Biochemist: The target is the HPt domain-containing protein from a Turicibacter species.

Target sequence: MMENFSLKLHINSIVVEQLPQLIESNMDEAIRTVHTIKGLAGQLGADELYEYSRELETALKEDEAHEDILSIFMEEFMEVMDELARIEGWKIG

Starting antibody Fv: VH: EVQLVESGGGLVQPGGSLRLSCAASGFYVSVSDMHWVRQAPGKGLEWVASINLLYNSISYADSVKGRFTISADTSKNTAYLQMNSLRAEDTAVYYCARMLFLPISNRYKAYWGQGTLVTVSS VL: DIQMTQSPSSLSASVGDRVTITCRASQSISNYLAWYQQKPGKAPKLLIYSASTLQSGVPSRFSGSRSGTDFTLTISSLQPEDFATYYCQQMYSSLRTFGQGTKVEIK

Structural biologist: All structures and binding outcomes here are computed, and none is measured.

Biochemist: Numbering the heavy chain (HC) and light chain (LC) sequentially, what does the mutant with HC L54→M, HC L100→F and LC Y32→R do?

Structural biologist: It is predicted to weaken binding. Originally, HC L54 nestles against target P20, L70, S71 and M74, HC L100 meets target D68, and LC Y32 makes no lasting contact. The mutant has no reliable placement, and no single mutation can be blamed.

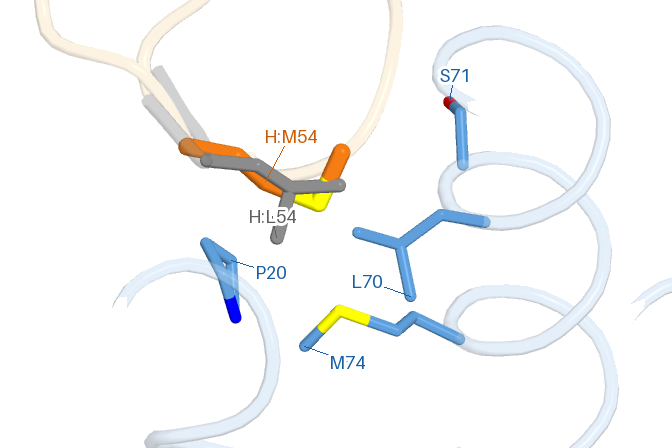
HC L54→M near target P20, L70, S71 and M74, with the old side chain gray, the new one orange and target residues blue. Each close-up shows one of several predicted models, with close polar atoms joined by dashes; the text goes by what most predictions agree on, which may be fewer bonds.

Biochemist: How about HC G26→S, Y55→G and F101→G?

Structural biologist: They are expected to reduce affinity sharply. HC Y55 lies against target P20, E67 and L70 and hydrogen-bonds to H66. HC F101 bonds to target D68 through its backbone, while HC G26 grazes target E75. The new pose is uncertain, but swapping two rings for glycines may cost packing and loop rigidity.

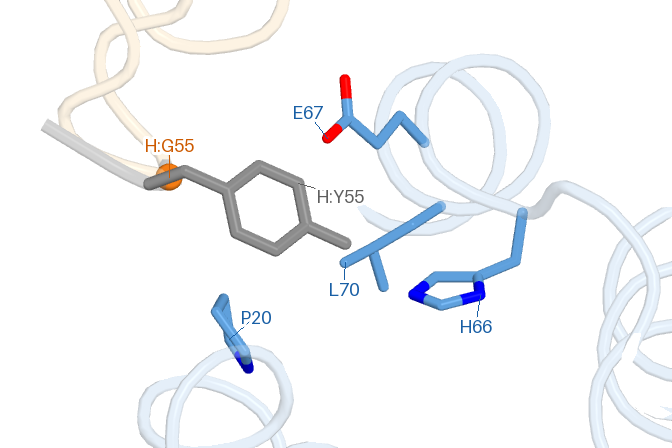
HC Y55→G overlaid on the earlier pose, with target P20, H66, E67 and L70.

Biochemist: And HC V31→N?

Structural biologist: The calculation strongly disfavors it and finds no convincing pose. This CDR-H1 valine rests on target M74, E75 and M78, its backbone hydrogen-bonding to S71. A polar amide probably suits those methionines poorly.

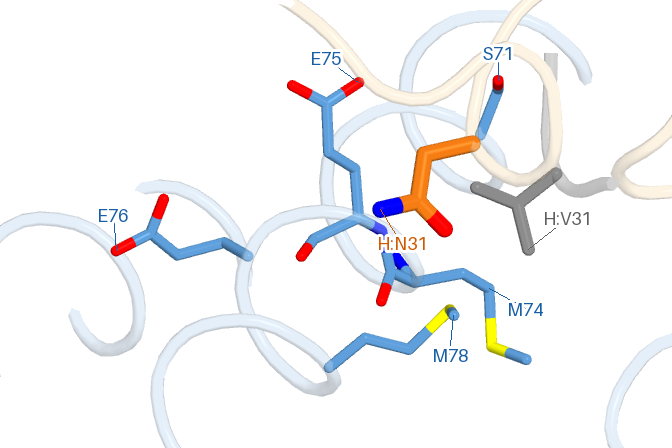
HC V31→N overlaid on the earlier pose, with target S71, M74, E75 and M78.

Biochemist: What happens with HC I104→F?

Structural biologist: It is predicted to impair binding severely. The CDR-H3 isoleucine fits against target E55, T58 and A59, with a backbone hydrogen bond to E55. The mutant cannot be placed confidently; perhaps the ring is too bulky.

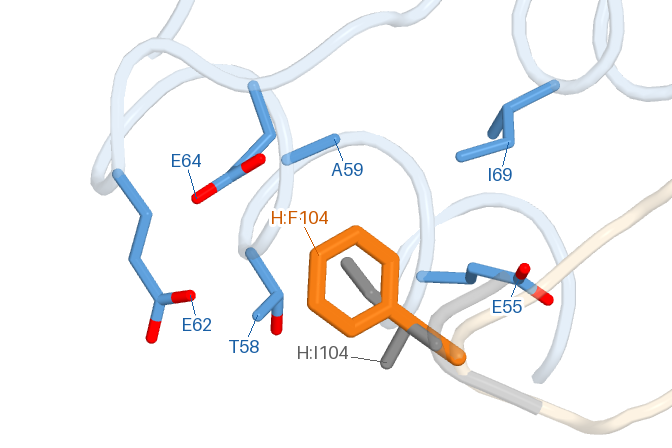
HC I104→F with target E55, T58 and A59.

Biochemist: What about HC S30→A, S32→Q and S105→P?

Structural biologist: That set is predicted to diminish binding greatly. HC S30 and S32 only brush target M78 and S71, respectively, but HC S105 bonds to target E55 through both backbone and side chain. Proline can donate neither hydrogen bond, though with combined mutations and an unresolved pose, that explanation is tentative.

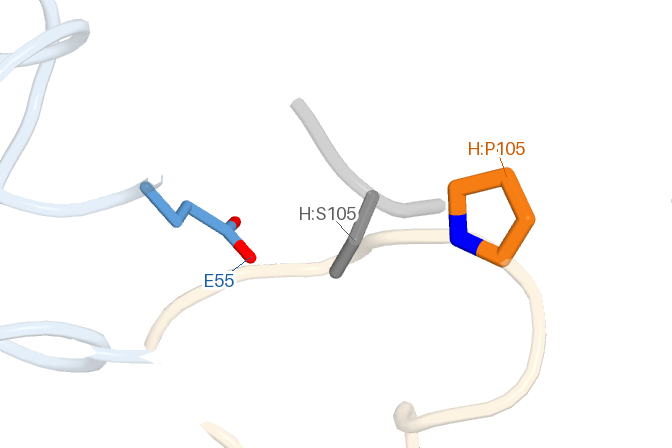
HC S105→P overlaid on the earlier pose, with target E55.

Biochemist: And HC F27→H, L100→Y and K109→L?

Structural biologist: These too are expected to reduce affinity steeply. Beforehand, HC F27 skims target E75, HC L100 meets target D68, and HC K109 leans on target I72. Crowding or lost positive charge near this acidic surface could matter, but no dependable pose emerges.

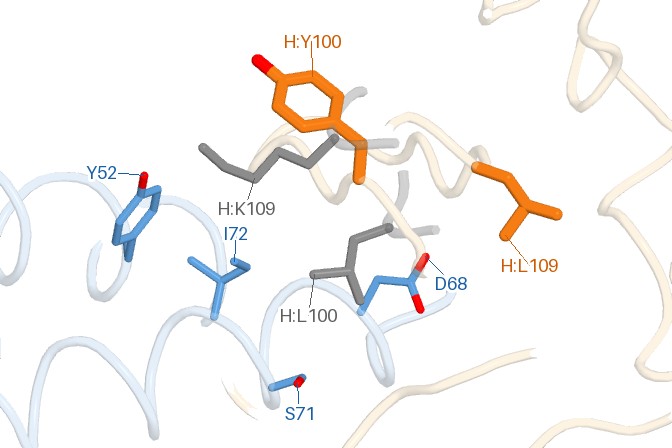
HC L100→Y and K109→L overlaid on the earlier pose, with target Y52, D68, S71 and I72.

Biochemist: What does HC R107→I do?

Structural biologist: It is predicted to weaken binding greatly. The arginine lies against target Y52 and hydrogen-bonds to it. Isoleucine lacks that reach and polar tip, which may explain why the docking becomes uncertain.

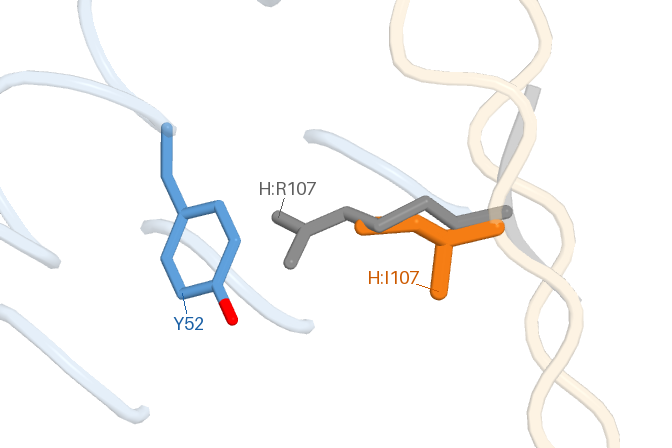
HC R107→I with target Y52.

Biochemist: And HC P103→R?

Structural biologist: It is predicted to improve binding. The CDR-H3 proline hardly reaches target E55, whereas arginine settles against target A65. That contact may help, as may positive charge near an acidic surface, although no salt bridge appears. This mutant becomes the current lead.

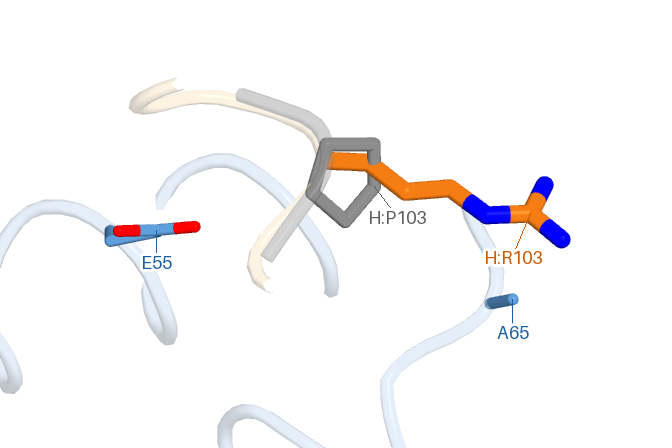
HC P103→R with target E55 and A65.

Biochemist: On that background, what about HC F101→Y?

Structural biologist: Predicted binding is essentially unchanged. Both residues bond to target D68 through the backbone, so the added hydroxyl seems to offer little. The current lead stays.

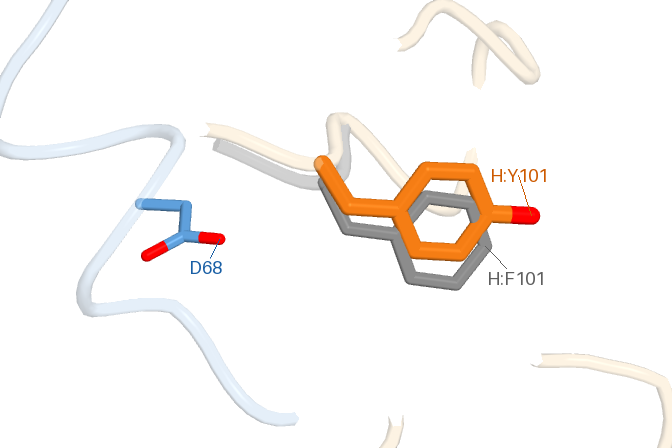
HC F101→Y with target D68.

Biochemist: How does HC S32→A fare?

Structural biologist: It is expected to leave affinity about the same. Either residue only grazes target S71, suggesting the serine hydroxyl is dispensable. HC R98 gains a hydrogen bond to target S71, but the mutation is not kept.

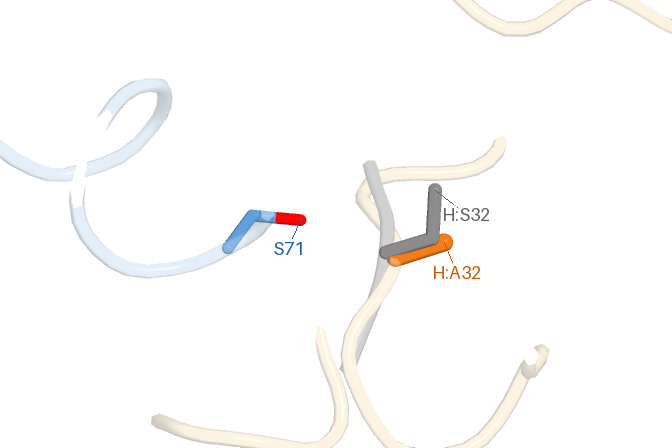
HC S32→A with target S71.

Biochemist: And HC I104→S?

Structural biologist: The calculation disfavors it. Serine still touches target E55 but loses the backbone hydrogen bond and the packing on T58 and A59, although HC R98 again reaches target S71. Taken with phenylalanine, this suggests the site prefers a medium-sized aliphatic side chain.

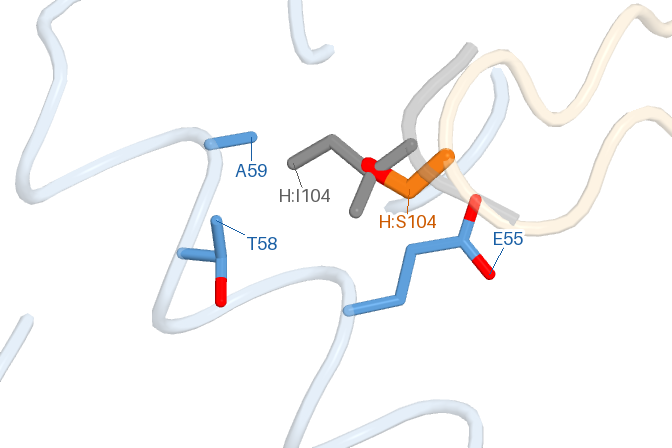
HC I104→S with target E55, T58 and A59.

Biochemist: What about LC L95→P?

Structural biologist: It is predicted to boost binding, and joins the current lead. Neither residue touches the target consistently. The bond from HC R98 to target S71 appears here too, but it also accompanies mutants with no predicted gain, so contacts leave this unexplained. Proline might steady CDR-L3, where neighboring LC R96 forms a salt bridge with target D68.

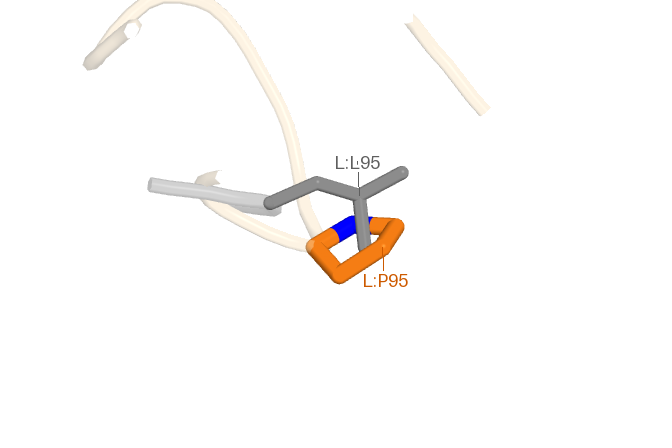
LC L95→P, with no target residue close enough to draw.

Biochemist: And HC S105→E?

Structural biologist: That is predicted to impair binding. Glutamate gains a salt bridge with target R54, but gives up both hydrogen bonds to target E55 and presses a negative charge against it. Those costs apparently outweigh the new pairing.

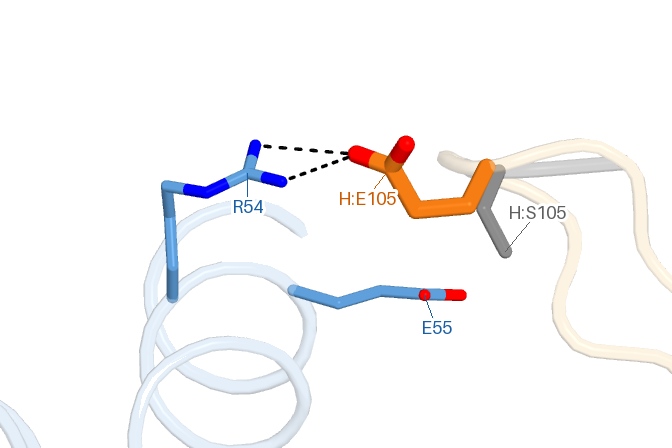
HC S105→E with target R54 and E55.

Biochemist: What about HC N52→R, F101→Y and A110→N?

Structural biologist: Together they are predicted to strengthen binding, and all enter the current lead. In CDR-H2, HC N52 has no stable contact, whereas arginine packs against target E67, hydrogen-bonds to its backbone and to S71, and forms a salt bridge with D68. HC Y101 keeps the backbone bond to target D68, and neither residue at HC 110 makes steady contact.

Elsewhere, HC L100 gains contact with target S71 while HC L54 and R98 lose theirs, and HC K109 gains a hydrogen bond to target Y52. The new arginine is a plausible contributor, but no mutant isolates it.

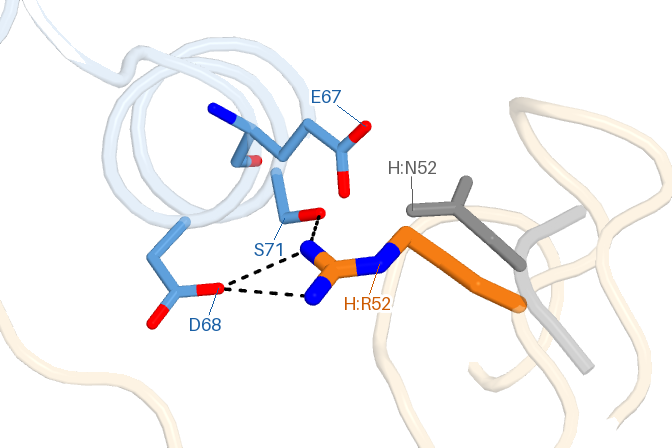
HC N52→R with target E67, D68 and S71.

Biochemist: And HC L54→I, Y101→L and S105→Y?

Structural biologist: They are predicted to diminish binding drastically, leaving no trustworthy pose. In the current lead, HC L54 sits against target P20, L70 and M74, while HC Y101 and S105 bond to target D68 and E55, respectively. Altered branching, a lost ring or added bulk could each disturb that fit.

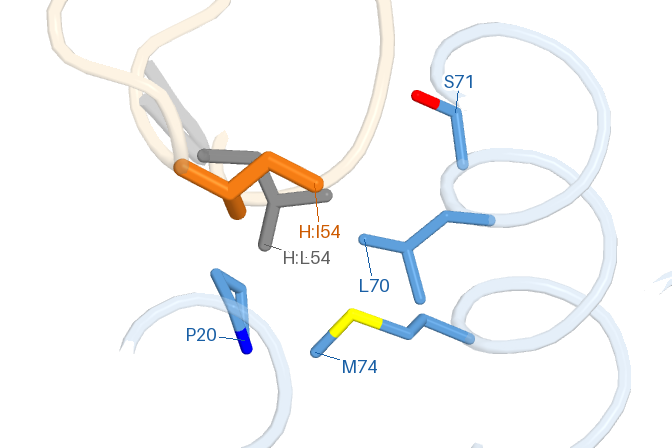
HC L54→I with target P20, L70, S71 and M74.

Biochemist: Which design is best overall?

Structural biologist: The one carrying HC N52→R, F101→Y, P103→R and A110→N with LC L95→P. It is expected to enhance affinity greatly over the start, and its interface is confidently modelled.

Final sequence: VH: EVQLVESGGGLVQPGGSLRLSCAASGFYVSVSDMHWVRQAPGKGLEWVASIRLLYNSISYADSVKGRFTISADTSKNTAYLQMNSLRAEDTAVYYCARMLYLRISNRYKNYWGQGTLVTVSS VL: DIQMTQSPSSLSASVGDRVTITCRASQSISNYLAWYQQKPGKAPKLLIYSASTLQSGVPSRFSGSRSGTDFTLTISSLQPEDFATYYCQQMYSSPRTFGQGTKVEIK

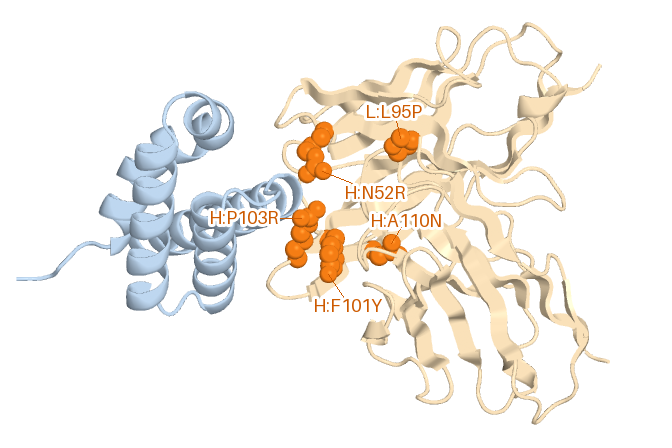
The final complex, with the target pale blue, the binder pale orange and side chains that differ from the start as orange spheres.

Biochemist: What does this target want from a binder?

Structural biologist: The predictions favor positive charge facing its acidic residues: HC R52 and LC R96 at target D68, and HC R98 at target E75. They favor well-fitted aliphatic side chains at HC V31, L54, L100, L102 and I104, and aromatics at HC Y28 and Y55, against target M78 and P20, respectively. Target E55 appears to suit the small hydrogen-bond donor HC S105, and target Y52 the long, basic HC R107 and K109.

HC R103 and LC P95 are also favored, though neither makes a steady contact in the final model, and HC 101 accepts phenylalanine or tyrosine. The predictions argue against asparagine at HC 31, much larger or smaller residues at HC 104, glutamate at HC 105 and isoleucine at HC 107.